# Designing a minibinder for a streptococcal DUF4649 protein

The target is a DUF4649 domain-containing protein from Streptococcus.

Target sequence: MYELQYQDNYKVNRVVRYHDLDEMLLAFSGCVTLPDNLPVQSLTLDGKNLGYHGLIGDLYPFLKSIDPKSK

Starting binder: SEIENFESLSADEQTAAALRILRRYGPEAMQRLLIRLSKSRNSPAAFRRVMSVDYAYYGRRDPAYKRRFERYNPGFRPDPRVVARVLRALDQ

Here is the predicted structure of the unmutated complex.
């Protein structure tokens, strides 16, 4: 279970969950509902921080870098 | 509902339904549909159609998202008939 935490434009802390990496890759490849310019507070896999430091809009290349199918 | 029966619709009906879902229920509903189709080996044409609707919609409304989509999906070939239909619908 992947878990993404960020603070939205109204300063509300949000948590969004994805079952697997393919869901995240699809979610952040183009049909993104989350604000691109907001920083990610944390990104975890089963509670383990994946070490992503950046904006929501830049998640996709990081996710590709950890994808086993992309070598 | 058209979300539940999406895969049984014809190609033209899928295009129209995907655009209605996006307009009526927003991008989260489209994301859920795309995720469902991506997990089905029997729906690659339906997946491409929905991706093409999403691509055309964002490209018309937000060029920055269109460029990001293209950058992140360099092998994706949008269906030109789907794109044309979406653009016509958005011009009304």
């Amino acid at each position: 279970m992947y878990e993404l935490q960020y603070q939205d434009n109204y300063k509300v802390n949000r948590v969004v969950r994805y079952h697997d990496l393919d869901e995240m890759l699809l979610a952040f490849s183009g049909c993104v509902t989350l604000p691109d310019n907001l920083p990610v507070q944390s990104l975890t896999l089963d509670g383990k921080n994946l070490g992503y430091h950046g904006l929501i809009g830049d998640l996709y290349p990081f996710l590709k870098s950890i994808d086993p199918k992309s070598k | 509902s058209e979300i539940e029966n999406f895969e049984s619709l014809s190609a033209d009906e899928q295009t129209a339904a995907a655009l209605r879902i996006l307009r009526r229920y927003g991008p989260e509903a489209m994301q859920r549909l795309l995720i469902r189709l991506s997990k089905s080996r029997n729906s690659p044409a339906a997946f491409r159609r929905v991706m093409s609707v999403d691509y055309a919609y964002y490209g018309r409304r937000d060029p920055a998202y269109k460029r990001r989509f293209e950058r992140y999906n360099p092998g994706f070939r949008p269906d030109p008939r789907v794109v044309a239909r979406v653009l016509r619908a958005l011009d009304q």

All structures and binding effects here are computer predictions, not measurements.

## R32A, F47Y and Y65R

Does this variant bind worse than the starting design? No, it is predicted to be equivalent. The swaps fall in binder helices 3, 4 and 5, but neither design docks convincingly, so there are no reliable contacts to compare. The start remains the baseline.

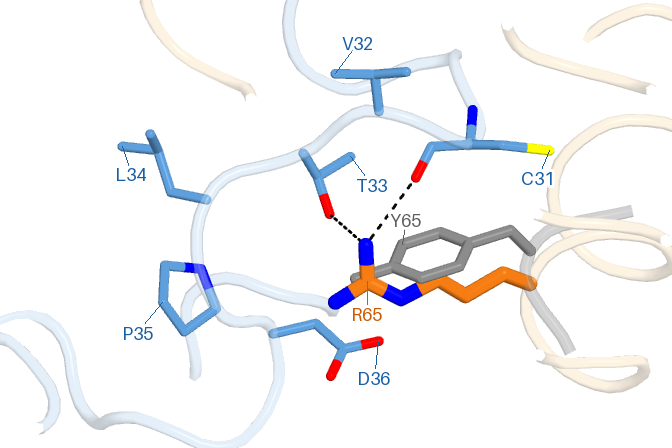
Y65R near target residues C31 to D36, with the old side chain gray, the new one orange and the target blue. These views use one predicted model apiece and draw its polar contacts as dashes; the discussion ignores those that don't recur across predictions.

## E28R, I35V and D54E

Should we expect these swaps to help? No, expect a decline. They reverse a charge and trim a side chain in helix 3, and lengthen an acid in helix 4. Docking stays uncertain, leaving the drop unexplained.

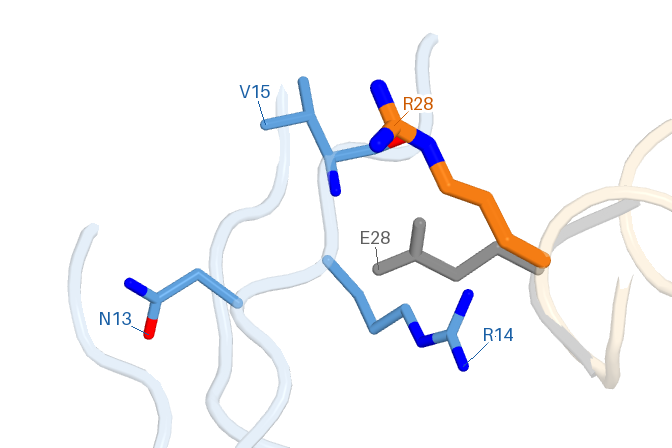
E28R near target N13, R14 and V15, with the old binder overlaid on the new pose.

## E28S and Q31S

What are two serines in helix 3 likely to do to binding? Likely diminish it. Serine is short and a modest helix former, which may matter, but no dependable interface emerges.

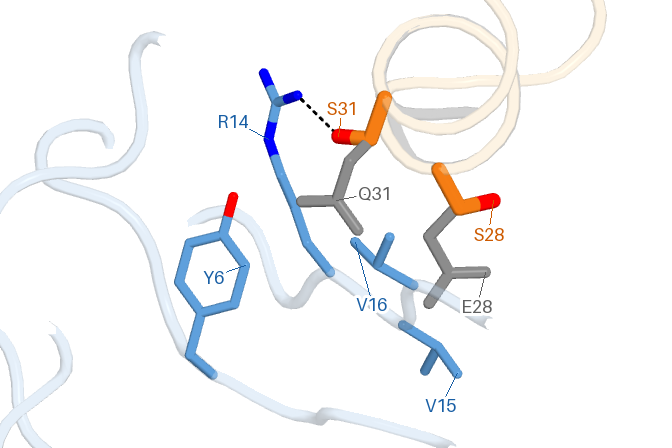
Q31S and E28S near target Y6, R14, V15 and V16, with the old binder overlaid on the new pose.

## R68E and F69R

Is this variant worse than the baseline? Yes, in the prediction. Helix 5 has a charge reversed and an aromatic ring replaced, and the binder still has no settled position on the target.

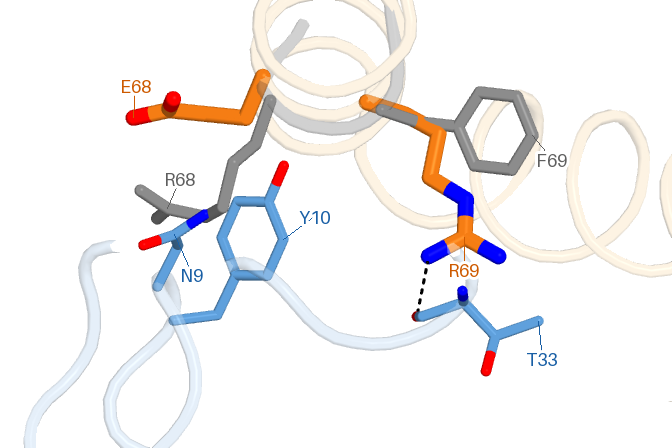
R68E and F69R near target N9, Y10 and T33, with the old binder overlaid on the new pose.

## D54E and R68S

Would these swaps improve the binder? No, a decline is expected. The longer acid in helix 4 now accompanies a small, neutral residue in helix 5. Contacts again offer no explanation, and the baseline stands.

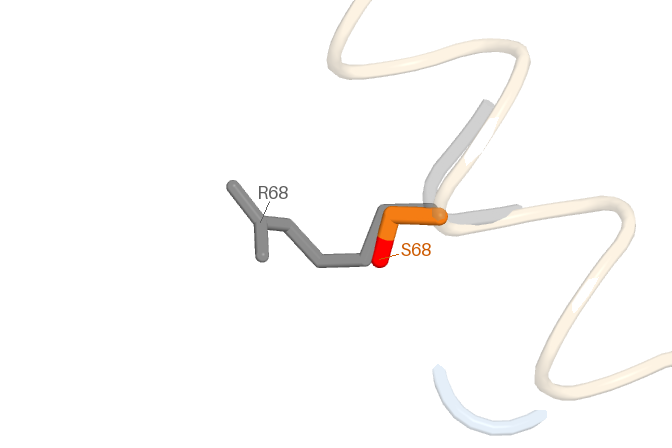
R68S, with the old binder overlaid on the new pose and no target residue close enough to draw.

## Q31H and K39R

What are these helix 3 swaps likely to do to binding? Likely enhance it greatly. A well-defined complex appears. The binder's H31 nestles against target Y18, E23, L26, A27 and C31 and hydrogen-bonds to the E23 backbone. Its R39 forms salt bridges with target D20 and E23.

Histidine's flat, polar ring plausibly suits a site offering both greasy surface and a backbone partner, while arginine's broad tip can span neighboring acids. The swaps share the credit, and this becomes the baseline.

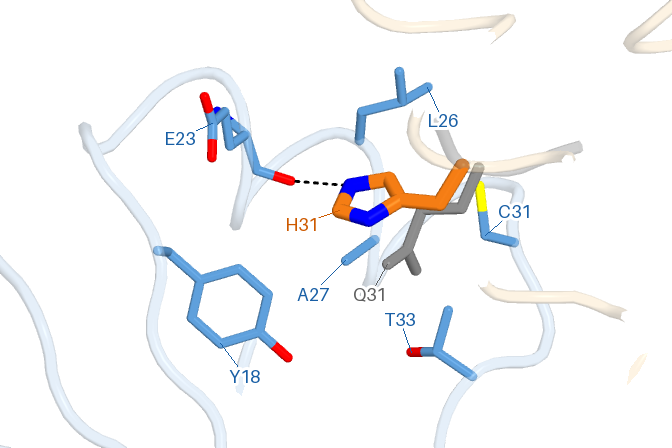
Q31H among target Y18, E23, L26, A27, C31 and T33.

## Y25E and A64Q

Is this variant worse than the new baseline? No, it is predicted to be better. In helix 5, the binder's Q64 hydrogen-bonds to target N37, where alanine made no lasting contact. Position 25, in helix 2, has no consistent contact before or after. The added bond may help, though Y25E could contribute indirectly. Both swaps carry forward.

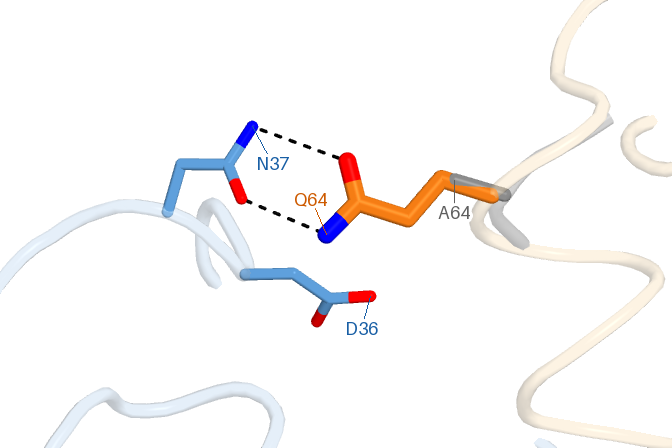
A64Q beside target D36 and N37.

## H31V, L34V and Y72R

Should we expect an improvement here? No, expect a steep decline, with no reliable docking. In the baseline, H31 fills its site, binder L34 touches target L26, and Y72 in helix 5 rests on target S29, Y60 and P61 while hydrogen-bonding to the G57 backbone. Losing both rings and shortening the leucine probably removes too much packing.

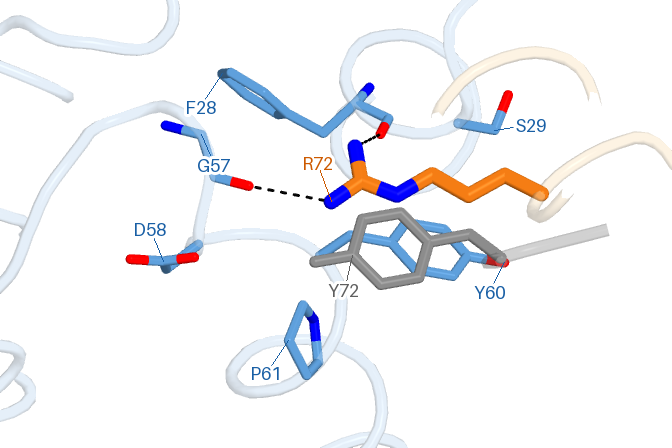
Y72R near target F28, S29, G57, D58, Y60 and P61.

## Y58N and R68K

What is this pair likely to do to binding? Likely weaken it. In helix 4, asparagine loses the tyrosine's contact with target V32. The binder's K68 keeps a salt bridge to target D36, but gives up arginine's packing on D36 and G57 and its hydrogen bonds to the F28, S29 and C31 backbones. This suggests that charge alone cannot replace arginine's branched tip.

Binder L34 gains contact with target C31, while Q64 loses its bond to N37. The baseline stays.

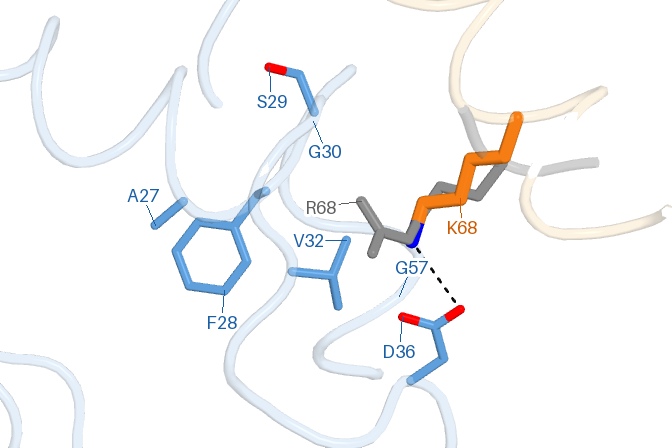
R68K near target A27 to G30, V32, D36 and G57.

## L34I and Y58F

Is this variant worse than the baseline? Yes, it is predicted to be far worse, and its placement becomes uncertain. Binder L34 had touched target L26, and Y58 had touched V32. Moving a branch point and removing a hydroxyl are small changes, and those contacts don't explain so large a fall.

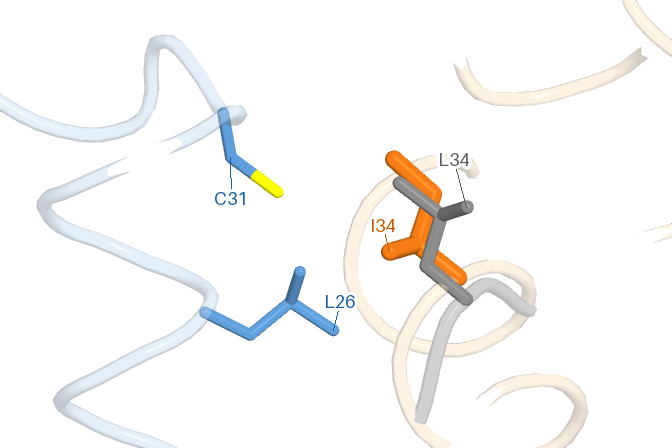
L34I near target L26 and C31, with the variant overlaid on the earlier pose.

## P27A, Q64K and N73D

If we introduced these swaps, would the binder improve? No, expect a large decline and no settled complex. The binder's P27, in helix 3, had leaned on target V32 and T33, Q64 had bonded to N37, and loop residue N73 to the S29 backbone. Aspartate lacks asparagine's side-chain hydrogen-bond donor, one possible cause among several.

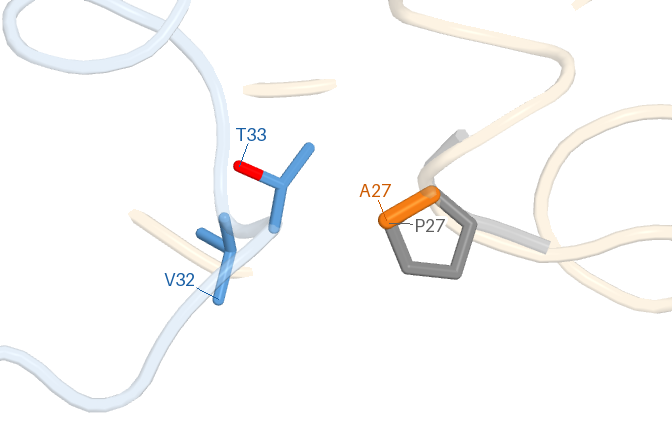
P27A near target V32 and T33, with the variant overlaid on the earlier pose.

## Y58W and Y72Q

What are these swaps likely to do to binding? Likely diminish it sharply, leaving the docking unresolved. Tryptophan may crowd target V32, and glutamine offers less surface than tyrosine to target Y60 and P61.

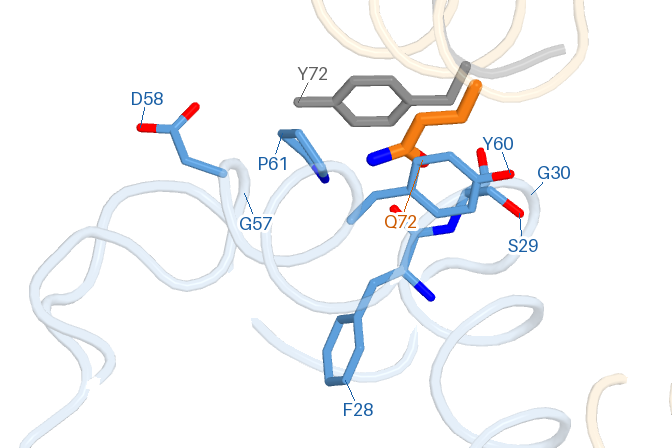
Y72Q near target F28 to G30, G57, D58, Y60 and P61, with the variant overlaid on the earlier pose.

## Q64A and Y72D

Is this variant worse than the baseline? Yes, far worse in the prediction, with no clear binding position. Alanine cannot make the bond to target N37, but an earlier design docked well with A64. That points toward Y72D, which trades a packing ring for a short acid near target D58.

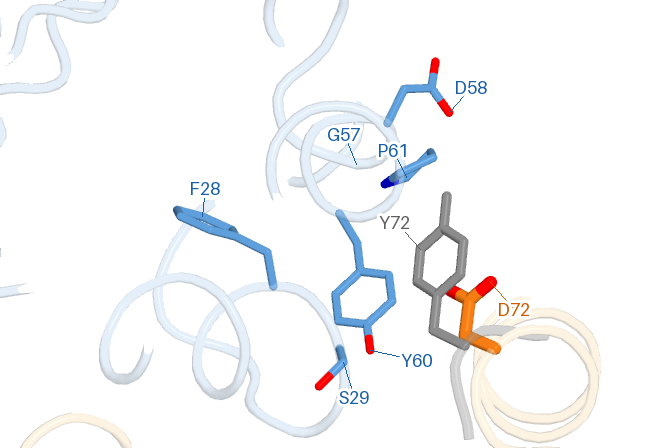
Y72D near target F28, S29, G57, D58, Y60 and P61, with the variant overlaid on the earlier pose.

## P27Q, R39N and Q64L

Should these swaps improve the binder? No, expect a severe decline and unreliable docking. Neutral N39 cannot keep the salt bridge to target D20, leucine cannot hydrogen-bond to N37, and flexible glutamine replaces the proline against V32 and T33. Any of these could be responsible.

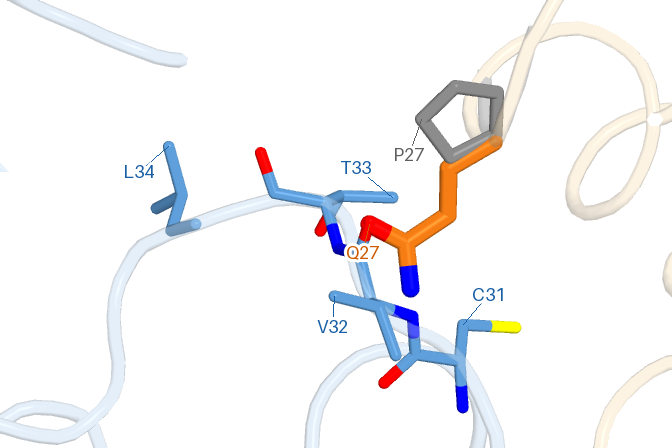
P27Q near target C31, V32, T33 and L34, with the variant overlaid on the earlier pose.

## P27I, R68Q and Y72K

What is this trio likely to do to binding? Likely reduce it greatly, and the defined complex disappears. Helix 5 loses both the charge paired with target D36 and the ring against Y60 and P61. Isoleucine may also fit V32 and T33 differently from proline. The baseline is unchanged.

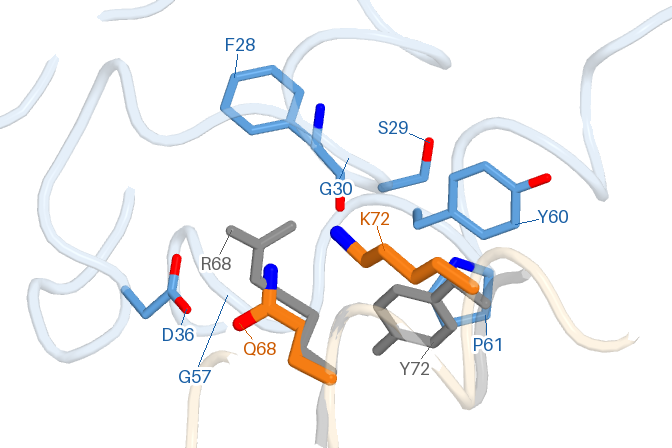
R68Q and Y72K near target F28 to G30, D36, G57, Y60 and P61, with the variant overlaid on the earlier pose.

## I35V, D54N and Y58H

Is this variant worse than the baseline? No, it is predicted to be far better. The swapped residues keep their partners: V35 packs against target E23, N54 grazes G30 and C31, and H58 meets V32.

The changes come in helix 5. Binder Y65 gains packing on target G30, and R68 adds a salt bridge to D58 while releasing the F28 and S29 backbones. Q64 loses its bond to N37. Smaller side chains might let the helices settle differently, and removing a negative charge might suit this acidic surface, but the contacts don't single out a cause. All three swaps are kept.

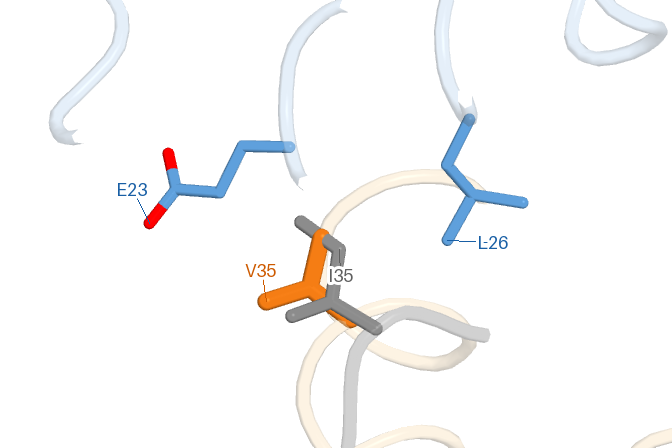
I35V beside target E23 and L26.

## The resulting design

This last variant is the best overall, predicted to bind far better than the start through a well-defined interface. It carries Y25E, Q31H, I35V, K39R, D54N, Y58H and A64Q.

Final sequence: SEIENFESLSADEQTAAALRILRREGPEAMHRLLVRLSRSRNSPAAFRRVMSVNYAYHGRRDPQYKRRFERYNPGFRPDPRVVARVLRALDQ

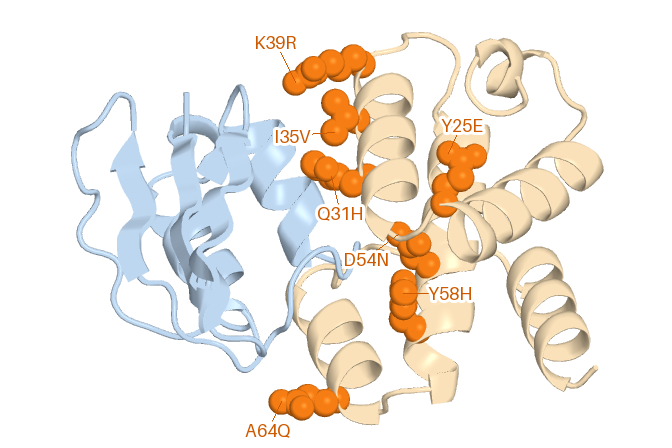
The final complex, with the target pale blue, the binder pale orange and the changed side chains as orange spheres.

## What this target wants

The predictions favor a binder that pairs rings against the target's packing surfaces with arginines at its acids. In helix 3, that means H31 against target Y18, L26, A27, C31 and T33, and R39 reaching D20 and E23. Compact P27 covers target V32 and T33, and V35 meets E23. From helix 4, F47 covers target L26 and H58 covers V32, with neutral N54 nearby.

Helix 5 supplies R68 for target D36 and D58, Y65 and F69 over G30, and Y72 against S29, Y60 and P61. The adjoining N73 hydrogen-bonds to the S29 backbone. Q64's bond to target N37 appears dispensable.

The predictions argue against replacing P27, H31, R39, R68 or Y72, and for caution even with conservative swaps at binder positions 34 and 58. Every variant combined several swaps, so these preferences are inferences rather than isolated effects.